# A minibinder for a PspA-associated domain

The target is a PspA-associated domain-containing protein from Actinomycetota, or possibly one domain of it.

Target sequence: MIVRILTEGQFEIPDTLVERLNELDNAVLAALDSGEEQEFKVSLAALLGAVREAGTPVAADFLGASDATLPYADATVEETRALLKSDGLIPG

Starting binder: QSPYDYFPEIYLEAYKLVENPKLKASLMDLFKKWKKVYENIKDIEDLKKLKDLEEEIVEVLKFAAQ

Modelled complex:
């Protein structure tokens, strides 16, 4: 799975770690639904941190698209909602 | 000329409105990847890649417009 973090680039995530990312994505979705600003900031940072740690950076000349696009940590709730799909931010 | 010979004008207009320079750079990188795939189309998989890159560009522009 290829995940983009805006302004950082693309990361390749092993399929074995996708379930972990979906758990963190569910926390972000819950924060978006509750409207709790601190919960949103913490959960987004955790999702981004997991992608950075578990993912392998993809070479900048790779021509493939991303399977998911994540915002940077300072993104607003409104900006983050623009990236939502039916399954949240992470496919699955 | 093919409809794929140039960047769609509406995407360029949205791109001009983006203020974050790192986000603009990310969009330009996506546009360059799209163009490189377009110039080297060989099969149906390349057409899928073009569509996927265009959808990713639209997604990032939508984010940037918030």
């Amino acid at each position: 799975m290829i995940v983009r973090i805006l302004t950082e680039g693309q990361f390749e995530i092993p399929d074995t770690l996708v379930e972990r990312l979906n758990e963190l994505d569910n926390a972000v979705l819950a924060a978006l639904d509750s409207g709790e600003e601190q919960e949103f900031k913490v959960s987004l940072a955790a999702l981004l941190g997991a992608v950075r740690e578990a993912g392998t950076p993809v070479a900048a000349d790779f021509l493939g698209a991303s399977d998911a696009t994540l915002p940077y940590a300072d993104a607003t709730v409104e900006e983050t909602r623009a990236l939502l799909k039916s399954d949240g931010l992470i496919p699955g | 000329q093919s409809p794929y010979d140039y960047f769609p004008e509406i995407y360029l207009e949205a791109y001009k409105l983006v203020e974050n320079p790192k986000l603009k750079a990310s969009l330009m990188d996506l546009f360059k990847k799209w163009k490189k795939v377009y110039e080297n189309i060989k099969d149906i998989e390349d057409l899928k890649k073009l569509k996927d890159l265009e959808e990713e560009i639209v997604e990032v522009l939508k984010f940037a417009a918030q």

All structures and binding outcomes described here are computed, not measured.

## Helix 2 beside target Arg4 and Thr7

The first mutant has threonine in place of Ser26, serine for Asp43, leucine for Ile57 and lysine for Leu61. Its affinity is estimated to be higher than the starting binder's. Where Ser26 only grazes target Thr7, Thr26 hydrogen-bonds to that residue's backbone and rests against target Arg4, which also gains a salt bridge from binder Asp29. The other substitutions make no lasting contact, so Thr26 is a plausible but unproven contributor. This mutant becomes the template, the design on which further substitutions are made.

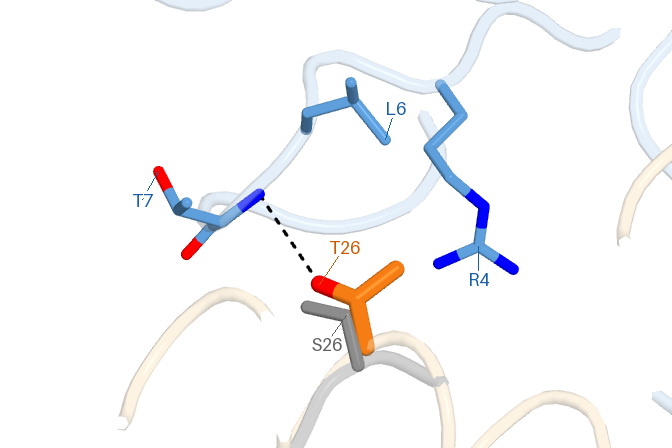
Threonine (orange) in place of Ser26 (gray), beside target Arg4, Leu6 and Thr7 (blue). Each close-up shows one of several predicted models, with close polar atoms joined by dashes; the text follows the consensus of the predictions, so the two can differ.

## Binder Phe63 and the loop at Asn20

According to the prediction, glutamate in place of Tyr15 with isoleucine in place of Phe63 makes the binder far worse at holding the target. The phenyl ring lies among target Leu6, Pro71, Tyr72, Ala75, Glu79 and Leu83. The smaller, branched isoleucine misses Pro71 and Ala75, probably underfilling this pocket. Position 15 stays clear of the target but could affect folding.

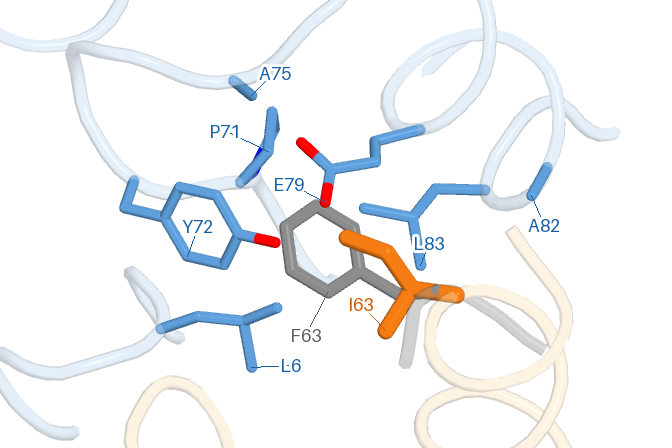
Isoleucine in place of Phe63, among target Leu6, Pro71, Tyr72 and Ala75.

The short version for methionine in place of Lys22, lysine for Leu30, asparagine for Asp52 and leucine for Phe63: much worse predicted binding. No reliable bound arrangement emerges, so contacts cannot explain the result, though losing the ring may contribute.

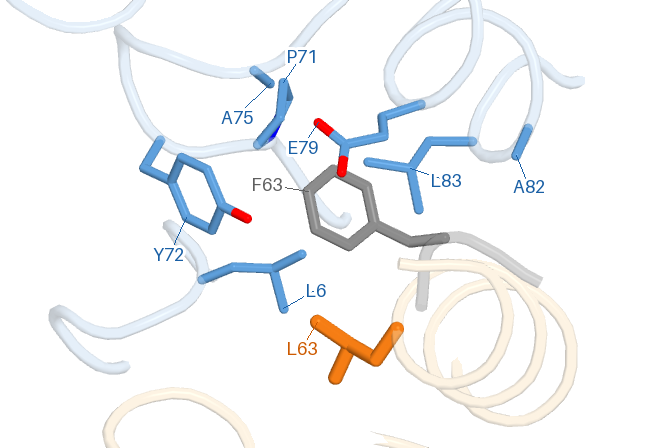
Leucine in place of Phe63, overlaid on the template's pose near target Leu6, Tyr72 and Leu83.

Carrying arginine in place of Asn20 and glutamate in place of Asp29, the modelled complex appears about as stable as the template's. Asn20 hardly reaches the target, whereas arginine lies against target Tyr72 and pairs with target Asp74. Glu29 keeps the bridge to target Arg4. Possibly offsetting the gain, binder Lys33 approaches that same positive residue and trades a hydrogen bond with target Ala60 for one with Gln10. The template is unchanged.

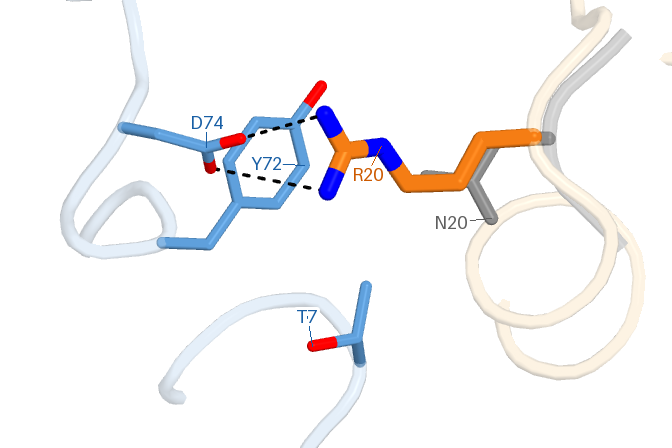
Arginine in place of Asn20, with target Thr7, Tyr72 and Asp74.

With lysine in place of Glu59 and isoleucine in place of Phe63, estimated affinity is far below the template's. Glu59 hydrogen-bonds to target Thr69 and forms a salt bridge with target Lys85. Lysine loses both and sets like charges together, probably compounding the reduced packing of Ile63.

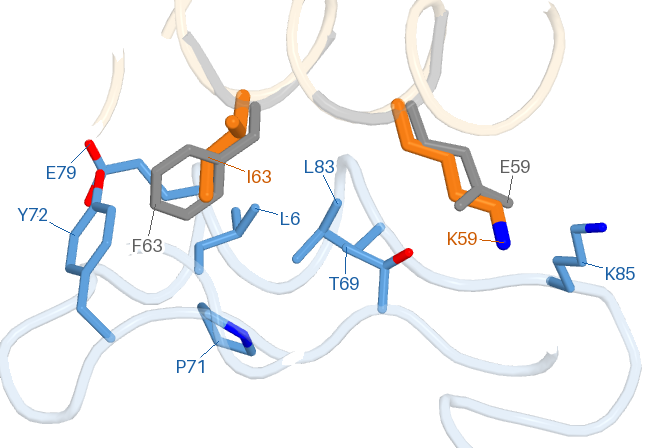
Isoleucine in place of Phe63 and lysine in place of Glu59, near target Thr69, Tyr72 and Lys85.

Threonine in place of Asn20, valine for Thr26, serine for Glu56 and tyrosine for Lys62 are together predicted to loosen the binder's hold greatly. Serine, short and uncharged, loses Glu56's salt bridge to target Arg4 and hydrogen bonds to target Ser66. Val26 and Tyr62 give up backbone bonds to target Thr7 and Ala82, respectively. Any of these polar losses could matter.

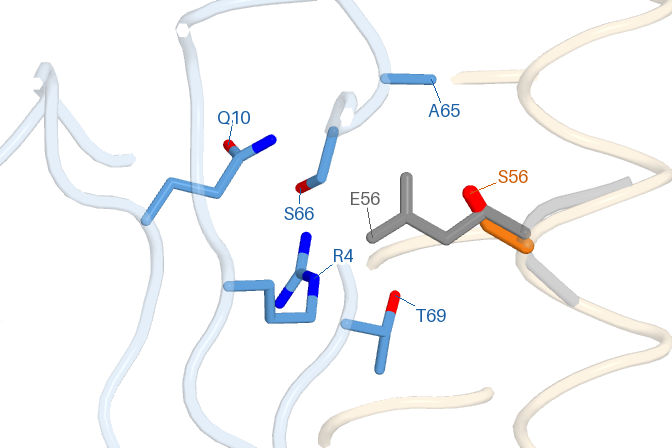
Serine in place of Glu56, near target Arg4, Ala65 and Ser66.

In short, leucine in place of Lys22, methionine for Leu23, aspartate for Leu30 and lysine for Phe63 are predicted to give far weaker binding. The mutant cannot be placed with confidence. Burying a charge in the largely nonpolar Phe63 pocket would presumably be costly.

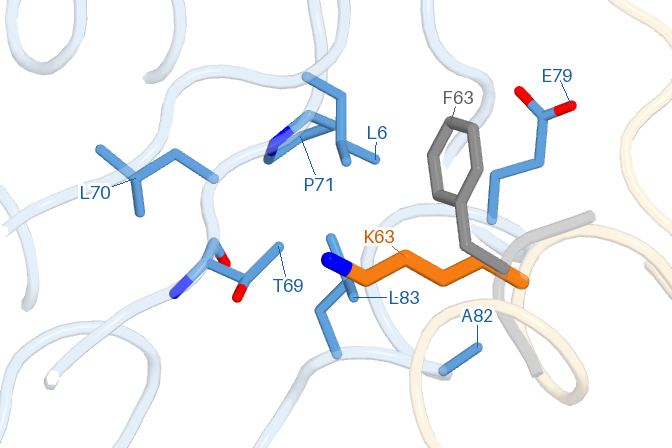
Lysine in place of Phe63, overlaid on the template's pose near target Leu6, Pro71 and Leu83.

## Along helix 3

Carrying glutamine in place of Asn20 and phenylalanine in place of Leu53, the mutant is expected to bind like the template. Leu53 meets target Ala65, and the ring extends this contact to target Leu63 and Gly64, apparently to little benefit. Gln20 remains as peripheral as asparagine. Neither substitution is kept.

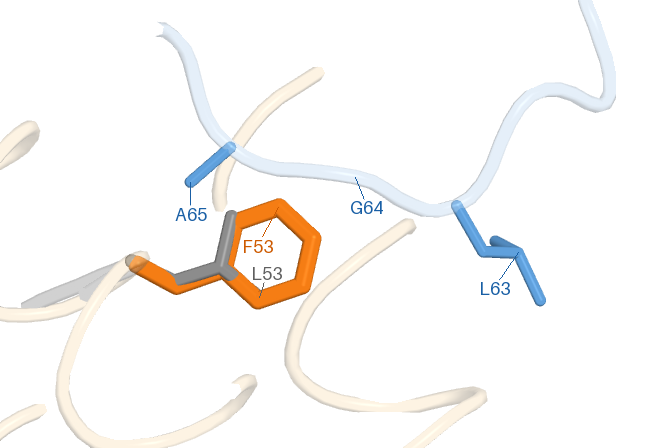
Phenylalanine in place of Leu53, with target Leu63, Gly64 and Ala65.

For lysine in place of Leu23, methionine for Asp52, proline for Leu53 and leucine for Glu59, affinity is estimated to be far lower than the template's. The bound geometry is uncertain. Proline may disrupt helix 3, lysine may suit target Leu6 poorly, and leucine cannot reproduce Glu59's polar bonds.

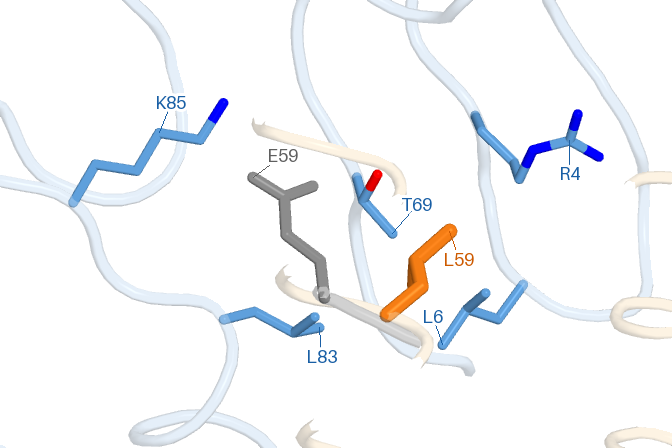
Leucine in place of Glu59, overlaid on the template's pose near target Thr69, Leu83 and Lys85.

According to the prediction, alanine in place of Val60 with isoleucine in place of Lys62 leaves the binder much worse at holding the target. Alanine scarcely reaches target Leu6, which valine sits against, and isoleucine loses lysine's hydrogen bond and close contact with target Ala82. Retaining Phe63 thus seems insufficient without support from nearby residues.

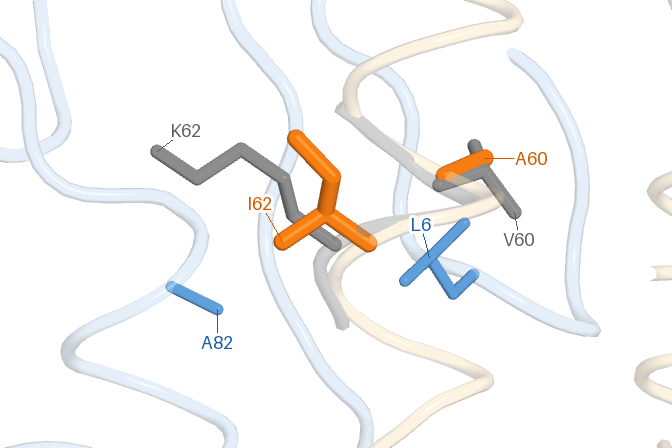
Isoleucine in place of Lys62 and alanine in place of Val60, with target Leu6 and Ala82.

The short version for aspartate in place of Glu56, histidine for Glu59, leucine for Val60 and isoleucine for Phe63: binding is expected to be worse. The binder docks differently. Asp56 bonds to the backbone of target Thr7 instead of engaging target Arg4 and Ser66, and His59 exchanges polar bonds for packing. Leu60 only brushes the surface, while Ile63 retains just target Glu79 and Leu83. The new contacts apparently fail to compensate.

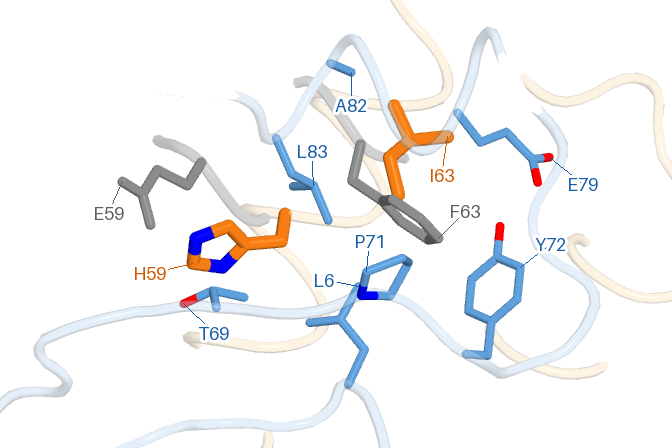
Isoleucine in place of Phe63 and histidine in place of Glu59, near target Leu6, Thr69, Glu79 and Leu83.

Carrying glutamate in place of Lys36, aspartate for Glu56 and isoleucine for both Lys62 and Phe63, the computed complex appears far less stable than the template's. Every replaced residue touches the target in the template, but without a dependable structure their effects cannot be separated.

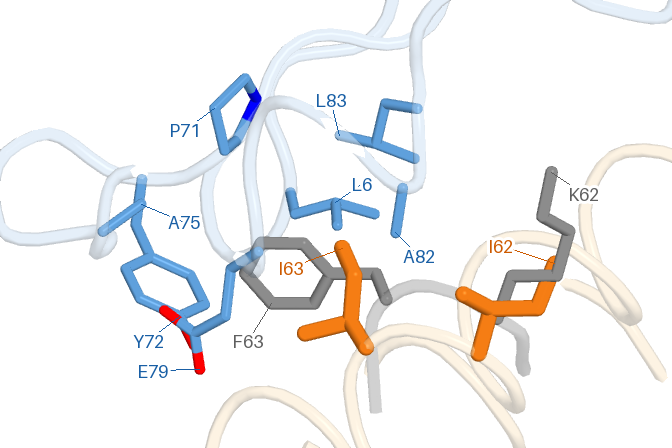
Isoleucine in place of both Phe63 and Lys62, near target Leu6, Tyr72 and Ala82.

## Lys33 and the binder's C-terminal end

With methionine in place of Lys33, threonine for Asp52, glutamine for Glu59 and histidine for Gln66, the mutant is predicted to bind far worse than the template. Its placement is unresolved. Methionine cannot supply Lys33's hydrogen bonds to the backbone of target Ala60 and Phe62, and glutamine lacks the charge that complements target Lys85; both may contribute.

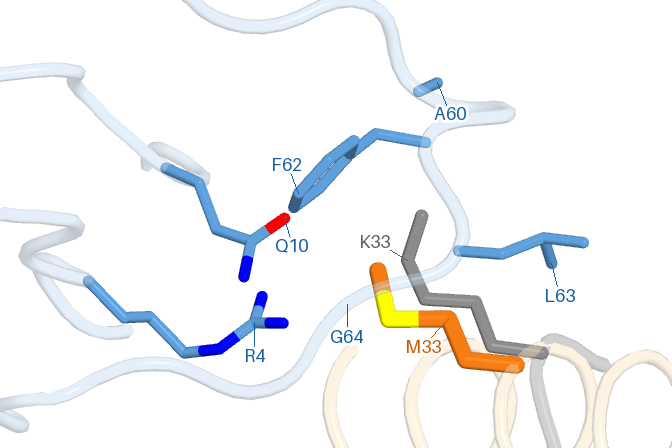
Methionine in place of Lys33, near target Ala60, Phe62 and Leu63.

With serine in place of Glu59 and isoleucine in place of Phe63, estimated affinity is lower than the template's. Serine loses the bonds to target Thr69 and Lys85, and isoleucine misses target Ala75. The drop is smaller than when Lys59 accompanies Ile63, perhaps because serine avoids charge repulsion.

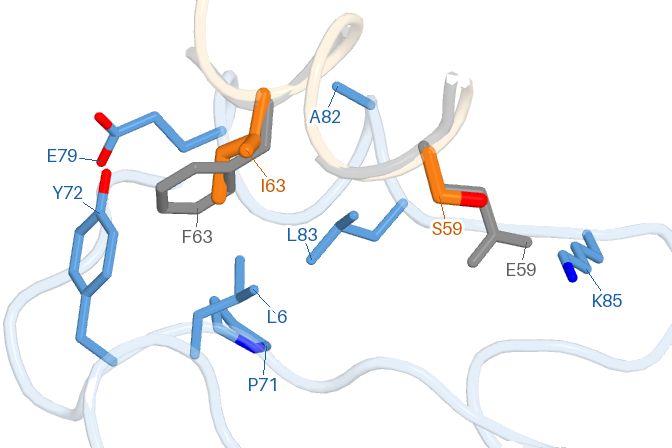
Isoleucine in place of Phe63 and serine in place of Glu59, near target Pro71, Leu83 and Lys85.

Lysine in place of Leu53 with tyrosine in place of Phe63 is predicted to weaken the binder's hold sharply. No convincing complex is found. The pocket may not accommodate tyrosine's hydroxyl, or lysine may be a poor partner for target Ala65.

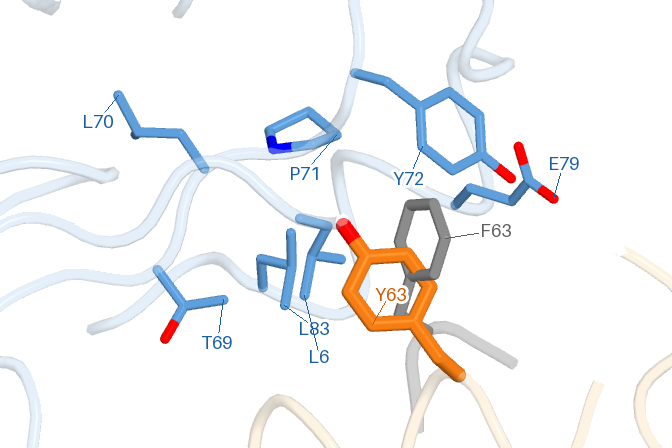
Tyrosine in place of Phe63, overlaid on the template's pose near target Leu6, Pro71 and Tyr72.

In brief, valine in place of Lys33, isoleucine for Lys36, glutamine for Glu56 and methionine for Phe63 are expected to give much poorer binding. Contacts cannot be assigned reliably, but removing the ring along with charged groups on both contacting helices is a plausible cause.

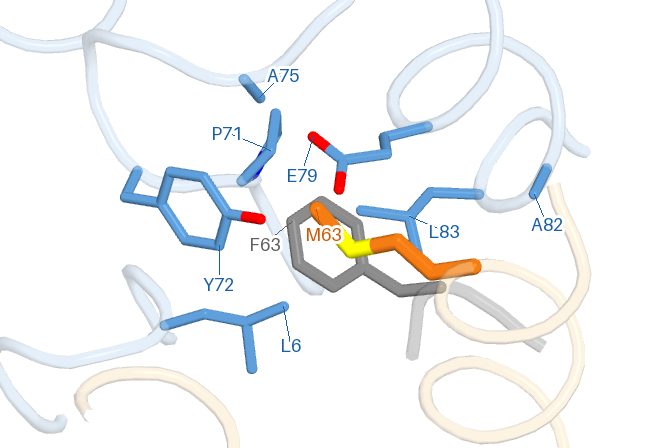
Methionine in place of Phe63, near target Leu6, Tyr72 and Leu83.

Carrying valine in place of Lys33, leucine for Lys61 and isoleucine for both Lys62 and Phe63, the modelled complex appears much less stable than the template's. Val33 still touches target Leu63, but it and Ile62 lose the lysines' hydrogen bonds to the target backbone. Ile63 misses target Pro71, Tyr72 and Ala75, and binder Thr26 and Asp29 release target Arg4. Position 61 remains out of contact. The damage seems spread across both helices.

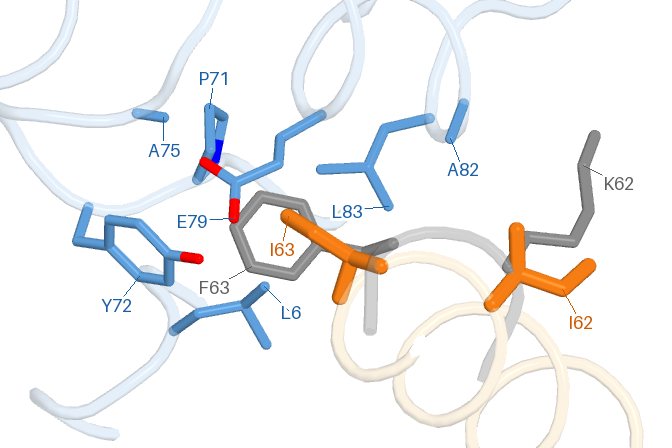
Isoleucine in place of both Phe63 and Lys62, with target Pro71, Tyr72, Ala75 and Ala82.

## The loop facing target Tyr72

Carrying arginine in place of Asn20 and threonine in place of Glu54, the mutant is predicted to bind better than the template, and replaces it. Arg20 again lies against target Tyr72 and bridges to target Asp74, while binder Lys62 loses its hydrogen bond to target Ala82. Thr54 makes no steady contact. Since Arg20 brings no net gain alongside Glu29, it cannot take sole credit. Keeping Asp29, preserving Lys33's contacts or removing Glu54's charge may make the difference.

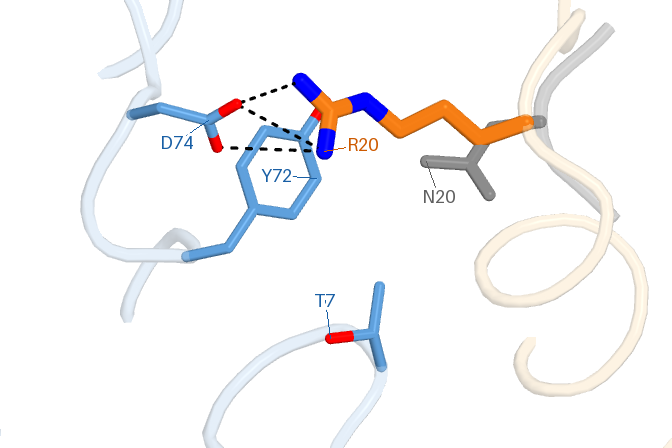
Arginine in place of Asn20, beside target Thr7, Tyr72 and Asp74.

## The interface as a whole

This last mutant is the best design overall, with a confidently modelled interface and far better predicted binding than the start. It carries Arg20, Thr26, Ser43, Thr54, Leu57 and Lys61.

Final binder: QSPYDYFPEIYLEAYKLVERPKLKATLMDLFKKWKKVYENIKSIEDLKKLKDLTEELVEVKKFAAQ

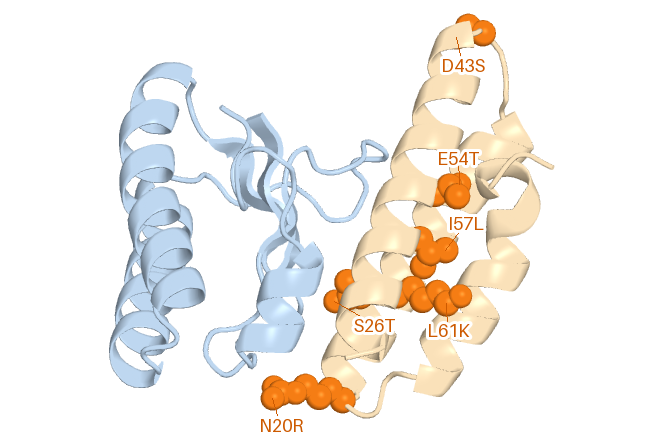
The final complex, with the target pale blue, the binder pale orange and side chains that differ from the start as orange spheres.

The predictions favor phenylalanine at binder position 63, in the pocket around target Leu6, Pro71, Tyr72 and Leu83, with nonpolar Leu23 and Val60 also covering target Leu6. Every mutant lacking Phe63 fares worse, although each has other substitutions too.

Around this core, the favored designs have glutamates at 56 and 59 facing target Arg4 and Lys85, plus Asp29 as another partner for Arg4. Binder Thr26 and Lys33 hydrogen-bond to the target backbone, Lys62 rests on target Ala82, and Arg20 reaches target Tyr72 and Asp74. Extra bulk at 53 shows no evident benefit. As far as combined substitutions can tell, the predictions advise against replacing Phe63, shortening residues 56 or 60, putting positive charge at 59, making 33 or 62 nonpolar, or introducing proline into helix 3.